# Side-chain swaps in a nanobody modelled against a Cytophaga DUF721 protein

The target was a DUF721 domain-containing protein from Cytophaga, or possibly one domain of it.

Target sequence: MYNKPERDFKRKKDSLSIGDAIENWMDQLRVRGKYKETYIIQNWEKIMGTPIAKRTTNLYIRNKKLYIHLSSAPLKHELNQSKHKVVELLNKASGDKVLEDVIFL

Starting nanobody, numbered sequentially along the chain: EVQLVESGGGLVQTGDSLRLSCAASGSTFSILAAAWFRQAPGKQRELVARVEIGEPPEYADFAKVRFTISRDTAKQTVYLQMSSLRPEDTAVYYCAVQLFGKEYWGQGTQVTVSS

Predicted complex (target, then binder):
Amino acid sequence: MYNKPERDFKRKKDSLSIGDAIENWMDQLRVRGKYKETYIIQNWEKIMGTPIAKRTTNLYIRNKKLYIHLSSAPLKHELNQSKHKVVELLNKASGDKVLEDVIFL
Amino acid sequence: EVQLVESGGGLVQTGDSLRLSCAASGSTFSILAAAWFRQAPGKQRELVARVEIGEPPEYADFAKVRFTISRDTAKQTVYLQMSSLRPEDTAVYYCAVQLFGKEYWGQGTQVTVSS
């Protein structure tokens, strides 16, 4: 059973207008999207592997872009050459098209 | 899919040198981490050497002086240069590589060092 978004602490009733049904569906999409973003961040090492994870100093998503701070210039150079493949891998791992881009800093 | 092909093993005399190779195919990602392991008859598999991108190599005590691990990223190949071989180095040598969150193992190559 899903926890409802912070937007409204009260559970929605079964007796809904069409507008209420649309709003409920949109809320579920928002929660699902945030869950998939959280999955990527919480499973970073599992998805990307230890060499990348141990050199990652900061990791966050903003506007469907994943910002990845790396402590290794050789690694940053290597990954920048494969940005599109990294996006593809991360979206596949989460099971949804969560990211549009990755930024290595 | 990635396949690892090990080569360079064989029968040699005490004091000889060998270069083991482990070539990765089927991936466009560079090898980020690699290691060599060995397993002698009746023994547990043990680490010989490992290397990661941006780090110096690490070696087991028995290998520190006599063995060198290296990577050729252009050829997607990992090497183990073994010098001053001894009978106790007789084992099946396995390579392992890490490509982007997945670990792959080779089939092993036999190294036999006679007296």

All structures were computed, and the effect of each swap was judged from how the predicted interface scored, without experimental measurement.

1. The first design carried Leu32Ala/Phe100Leu, shrinking hydrophobic side chains in the binder's CDR1 and CDR3. The starting nanobody, which served as the working design, had no reliable docking position, so neither original residue had assignable contacts. The variant scored below it. Its placement was also uncertain, leaving no structural explanation.

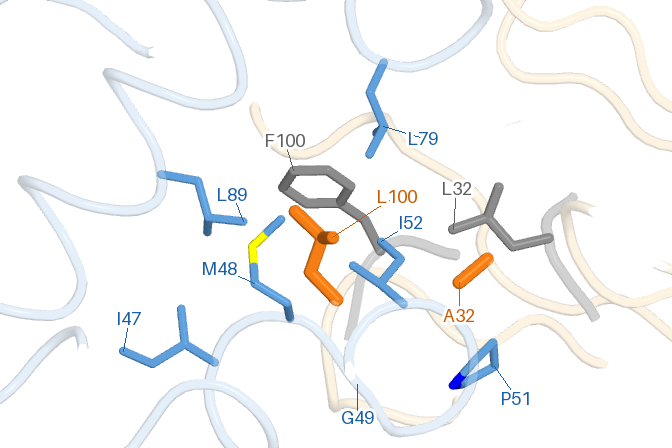
Leu32Ala/Phe100Leu near target Met48, Pro51, Ile52 and Leu79, with old side chains in gray, new ones in orange and target residues in blue. Dashes in these pictures mark polar contacts in a single prediction; only those that persist from model to model count as bonds in the text.

2. Ser30Gly/Leu32Thr/Glu52Thr removed a hydroxyl and replaced a leucine with a smaller polar residue in CDR1, and took a negative charge out of CDR2. None of the old residues had known partners. The modelled interface deteriorated. With the binder still unsettled, the loss could not be traced to any one swap.

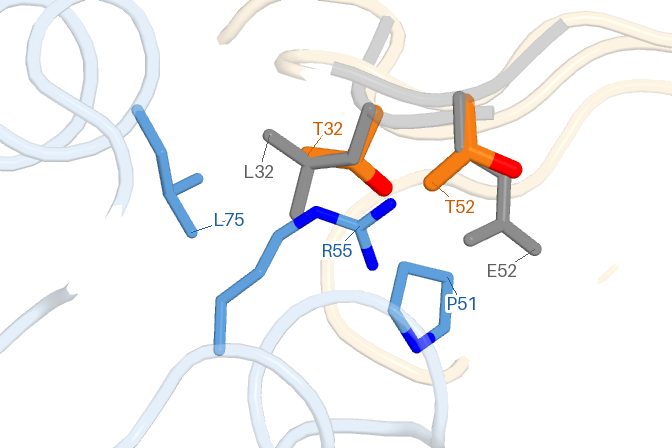
Leu32Thr and Glu52Thr near target Pro51, Arg55 and Leu75, with the earlier binder superposed on the variant's pose.

3. Glu52Ser/Ile53Leu exchanged the same CDR2 acid for a small alcohol and shifted the branch point of its hydrophobic neighbour, again at positions without defined contacts. This design was inferior by the score. No dependable binding mode emerged to show why.

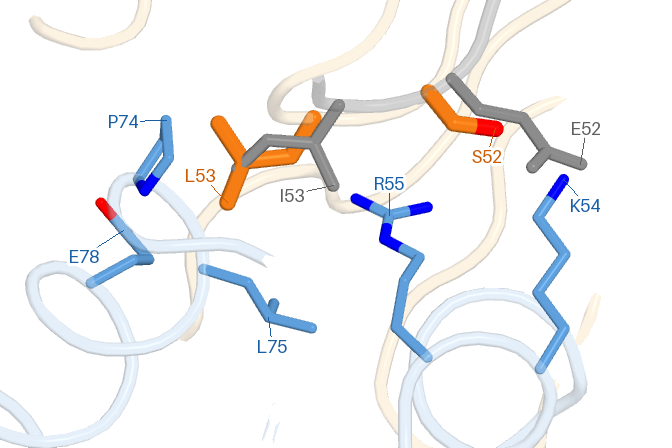
Glu52Ser/Ile53Leu near target Lys54, Arg55, Pro74 and Leu75.

4. Phe29Ser/Glu52Gln/Gln98Trp removed an aromatic ring from CDR1, neutralised the CDR2 acid and added a large ring to CDR3. What the original residues touched was unknown. The result scored below the working design, and its position on the target remained too doubtful to interpret.

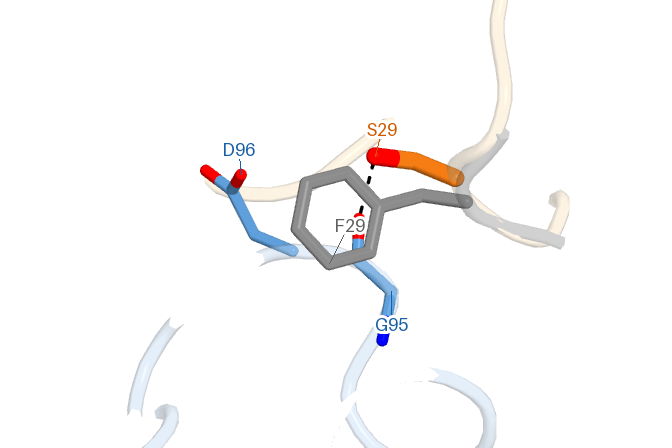
Phe29Ser near target Gly95 and Asp96, with the earlier binder superposed on the variant's pose.

5. Leu32Phe/Phe100Met/Gly101Val enlarged a CDR1 side chain, replaced a CDR3 ring with a flexible thioether and put a branched residue in place of the adjacent glycine. These positions likewise had no established partners. The modelled interface deteriorated, and this rearrangement of hydrophobic bulk yielded no trustworthy contacts.

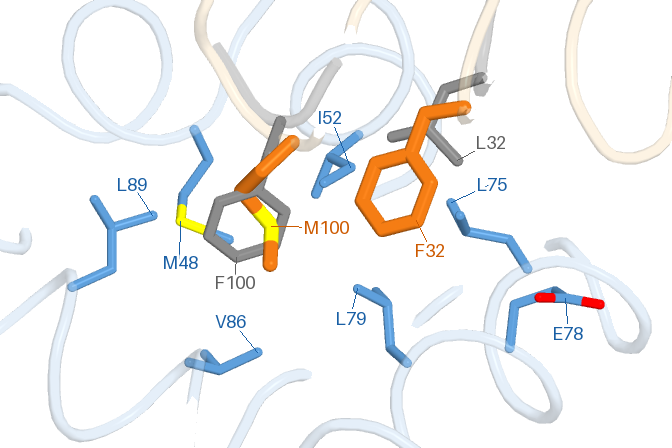
Leu32Phe and Phe100Met near target Met48, Ile52, Leu75 and Leu79.

6. Gly54Asp/Phe100Pro placed an acid in CDR2 and a proline in CDR3, where neither old residue had a defined contact. The modelled interface improved greatly, and this became the working design. The binder now docked convincingly: its Asp54 hydrogen-bonded to Ser72 in a target loop and lay against target Pro74, while its Pro100 packed on the helical Ile52 of the target. Both swaps restrict backbone freedom and may have helped shape the loops, but their contributions could not be separated.

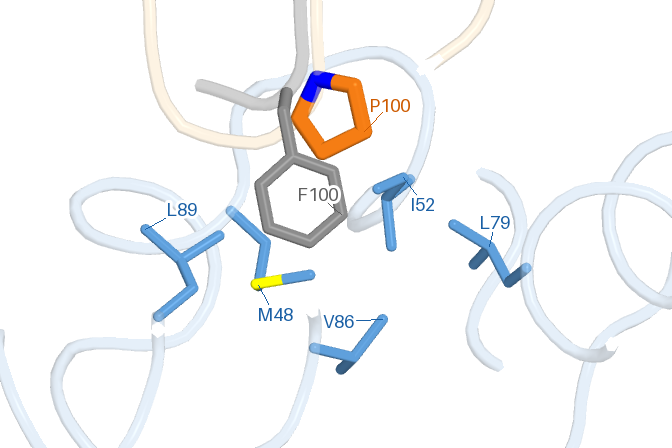
Phe100Pro among target Met48, Ile52, Leu79, Val86 and Leu89.

7. Ser30His altered a CDR1 serine that hydrogen-bonded to and rested against target Glu78. The score was essentially unchanged, and the swap was not retained. Histidine made the same kinds of contact, and binder Phe29 additionally reached target Leu79. Either hydrogen-bond donor apparently suited the glutamate.

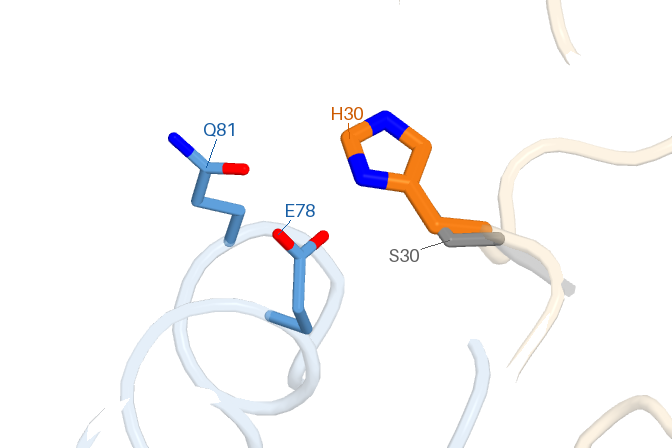
Ser30His beside target Glu78 and Gln81.

8. Ser30His/Ala33Phe combined that swap at the partner of target Glu78 with enlargement of a CDR1 alanine that only grazed target Pro51. It scored about level with the working design, which stayed in place. His30 kept the glutamate contact, and Phe33 covered target Pro51, Ile52, Arg55 and Leu75. Binder Leu32 gave up Pro51, Ile52 and Leu75 and lay against Glu78 instead, while binder Asp54 gained packing and a salt bridge with Arg55. The ring seemed largely to take over surface that leucine had already covered, which may explain the lack of net gain.

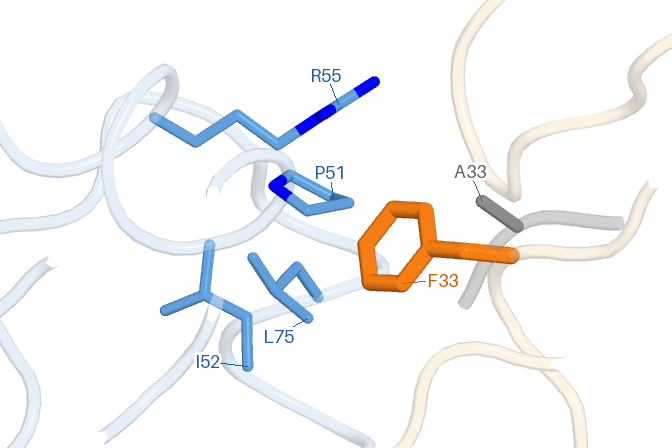
Ala33Phe beside target Pro51, Ile52, Arg55 and Leu75.

9. Leu32Gln introduced a polar amide where the CDR1 leucine packed on target Pro51, Ile52 and Leu75. The modelled interface deteriorated sharply. The binder no longer had a well-defined position, probably because this nonpolar patch offered little to compensate for stripping water from an amide.

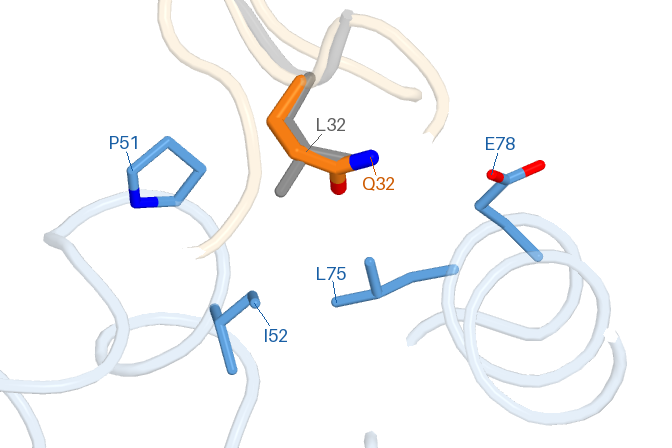
Leu32Gln near target Pro51, Ile52, Leu75 and Glu78, with the variant superposed on the earlier pose.

10. Ser30His/Ile53Ala changed the serine bonded to target Glu78 and truncated a CDR2 isoleucine. The latter packed on target Arg55, Pro74 and Leu75, and its backbone hydrogen-bonded to Arg55. The design was far inferior by the score, and its docking became unreliable. Since His30 alone had been neutral, suspicion fell on the lost isoleucine bulk, which nothing in this design replaced.

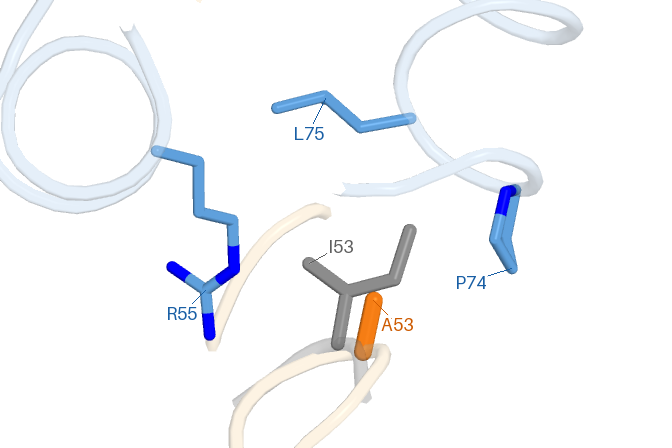
Ile53Ala near target Arg55, Pro74 and Leu75.

11. Phe29Lys/Glu52Trp/Ile53Gln affected a CDR1 ring lying on target Ser82, Lys85 and Val86, a CDR2 acid salt-bridged to target Lys54 and Arg55, and the isoleucine against target Arg55, Pro74 and Leu75. It scored far below the working design. No credible pose survived. A positive charge near Lys85, the removal of the acid and a polar group on hydrophobic surface were all plausible causes.

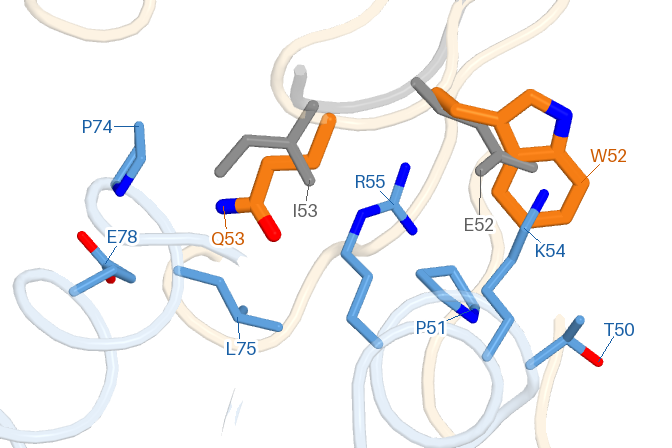
Glu52Trp and Ile53Gln near target Lys54, Arg55, Pro74 and Leu75, with the variant superposed on the earlier pose.

12. Phe29Leu/Ile53Val kept both positions hydrophobic but shrank the residues resting, respectively, on target Ser82, Lys85 and Val86 and on target Arg55, Pro74 and Leu75. The modelled interface deteriorated severely, and the binder's placement became uncertain. Hydrophobic character alone was apparently insufficient, with size or shape mattering at one or both sites.

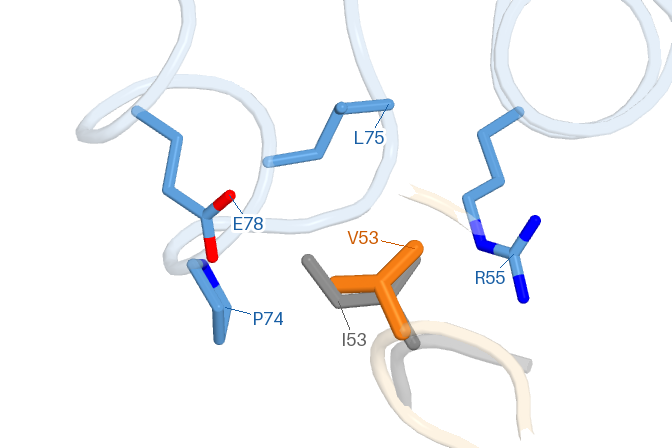
Ile53Val near target Arg55, Pro74, Leu75 and Glu78.

13. Phe29Leu/Leu32Pro/Gly101Leu replaced the ring beside target Lys85 and Val86, the leucine on target Pro51, Ile52 and Leu75, and a CDR3 glycine whose backbone hydrogen-bonded to that of target Met48. The variant was much inferior by the score and could not be placed with confidence. Lost packing or distortion of CDR1 by proline could have been responsible, although no swap was isolated.

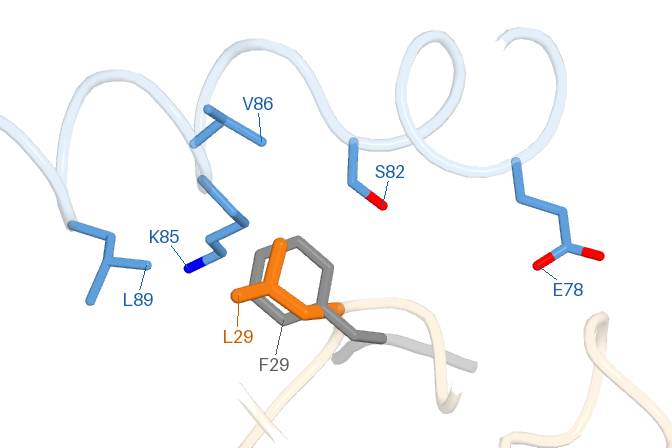
Phe29Leu near target Ser82, Lys85, Val86 and Leu89.

14. Ile53Ala alone reduced the side chain on target Arg55, Pro74 and Leu75 to a methyl group. This design scored far below the working design and lacked a reliable pose. The truncation was thus sufficient to account for design 10, presumably because, with the neighbouring binder residues unchanged, it left that part of the interface underfilled.

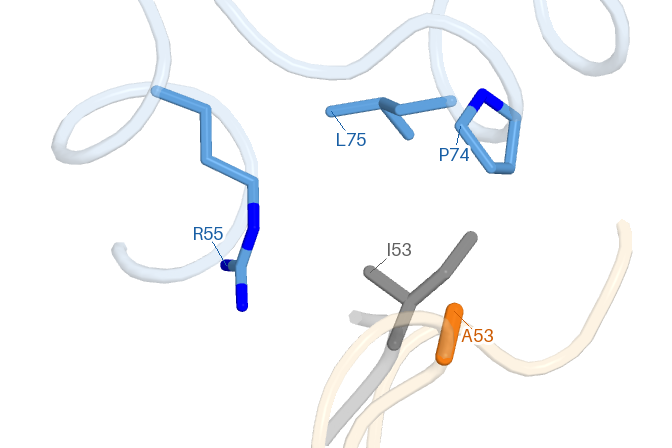
Ile53Ala alone, near target Arg55, Pro74 and Leu75.

15. Phe29Ile/Gln98Trp/Gly101Leu changed the ring on target Ser82, Lys85 and Val86, a CDR3 glutamine on target Pro51, and the glycine bonded to target Met48. The modelled interface deteriorated, though the binder stayed docked. Ile29 retained only Lys85, and Trp98 still lay on Pro51. Leu101 made its backbone hydrogen bond to target Ile47 and packed on Ile47 and Leu89. Elsewhere, binder Asp54 gained packing and a salt bridge with target Arg55, while binder Leu32 lost Pro51. The reduced CDR1 packing may have outweighed the additions.

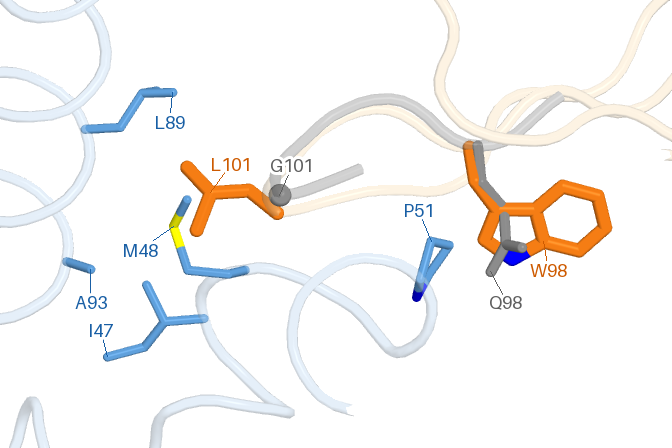
Gln98Trp and Gly101Leu near target Ile47, Met48, Pro51 and Leu89.

16. Thr28Ser/Ser30His/Lys102Gly involved a CDR1 threonine at the fringe of target Ser82 and Lys85, the serine bonded to target Glu78, and a CDR3 lysine without a persistent partner. The result was superior by the score and became the working design. Ser28 packed on Lys85, His30 added a backbone hydrogen bond to its Glu78 contacts, and Gly102 made no lasting contact. Binder Glu52 gained packing on target Arg55, binder Asp54 formed a salt bridge with it, and the backbone bond of binder Gly101 moved from target Met48 to Ile47. As His30 alone had been neutral, the gain probably required at least one of the other swaps, perhaps through a slight reseating of the loops.

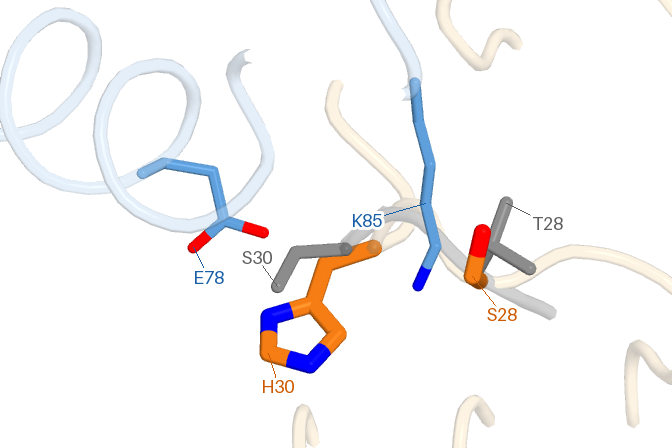
Thr28Ser and Ser30His beside target Glu78 and Lys85.

17. Glu55Ser removed a CDR2 acid that formed salt bridges with target Lys54 and Arg55. The modelled interface improved, and the swap was carried forward. Ser55 only brushed Arg55, on which binder Asp54 now packed in place of binder Glu52, and the backbone bond of binder Gly101 returned to target Met48. The contacts did not readily explain the gain. Possibly Glu52 and Asp54 already satisfied the basic patch, so that another acid crowded the loop with like charge.

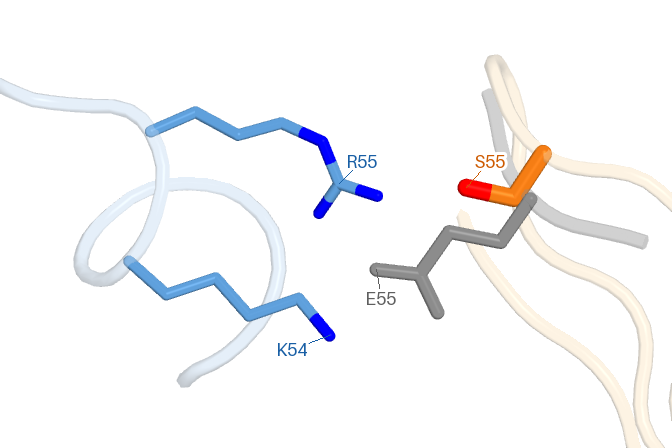
Glu55Ser beside target Lys54 and Arg55.

18. Ala33Phe/Ile53Ala/Leu99Phe enlarged the CDR1 alanine at the edge of target Pro51, truncated the CDR2 isoleucine then resting on target Pro74, Leu75 and Glu78, and enlarged a CDR3 leucine that scarcely reached target Met48. It scored above the working design and replaced it. Phe33 packed on target Pro51, Arg55 and Leu75, whereas Ala53 only grazed Pro74 and Phe99 remained marginal to Met48. Binder Leu32 exchanged target Pro51 and Ile52 for Glu78, binder Phe29 gained target Leu79, and binder Asp54 settled against target Ser72. Binder Glu52 lost its salt bridge to target Lys54. Phe33 plausibly supplied the bulk near Leu75 that Ala53 lacked, making a previously damaging truncation acceptable, although Phe99 and the swaps retained earlier may also have contributed.

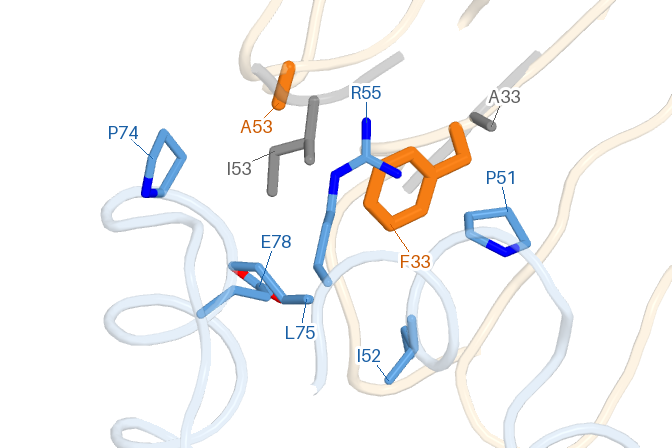
Ala33Phe and Ile53Ala near target Pro51, Arg55, Pro74 and Leu75.

Design 18, which accumulated the swaps of designs 6, 16 and 17, was the best overall. It scored far above the starting nanobody and had a confidently predicted interface.

Final sequence: EVQLVESGGGLVQTGDSLRLSCAASGSSFHILFAAWFRQAPGKQRELVARVEADSPPEYADFAKVRFTISRDTAKQTVYLQMSSLRPEDTAVYYCAVQFPGGEYWGQGTQVTVSS

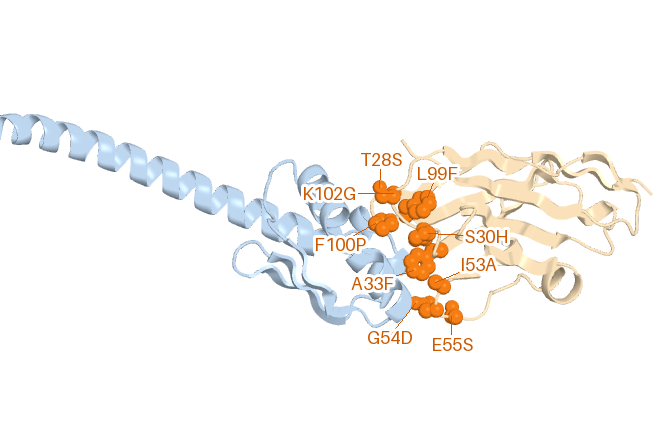
The final complex, with the target in pale blue, the binder in pale orange and side chains that differ from the start as orange spheres.

The predictions favored hydrophobic coverage of the target's helical surface, supported by a few polar contacts. In CDR1, the preferred residues were an aromatic Phe29 against target Leu79, Ser82, Lys85, Val86 and Leu89, and a nonpolar Leu32 against target Leu75 and Glu78. Binder position 30 accepted serine or histidine as a hydrogen-bond donor to Glu78, and the small Ser28 lay against Lys85. The surface around target Arg55 and Leu75 appeared to need a large hydrophobic side chain, supplied by binder Ile53 or Phe33, with no evident benefit from having both.

In CDR2, the models favored Glu52 and Asp54 as acidic partners for target Arg55, with Asp54 also hydrogen-bonding to target Ser72, and serine over a further acid at binder position 55. In CDR3, they favored a compact Pro100 on target Met48, Ile52 and Leu79, beside Gln98 on target Gly49 and Pro51 and Gly101 bonded to the backbone of target Ile47.

The clearest things to avoid were a polar amide at binder position 32 and truncation of Ile53 without compensating bulk nearby. Replacing binder Phe29, Glu52 or Gly101 also accompanied poorer predictions every time, although those swaps were only examined in combination with others.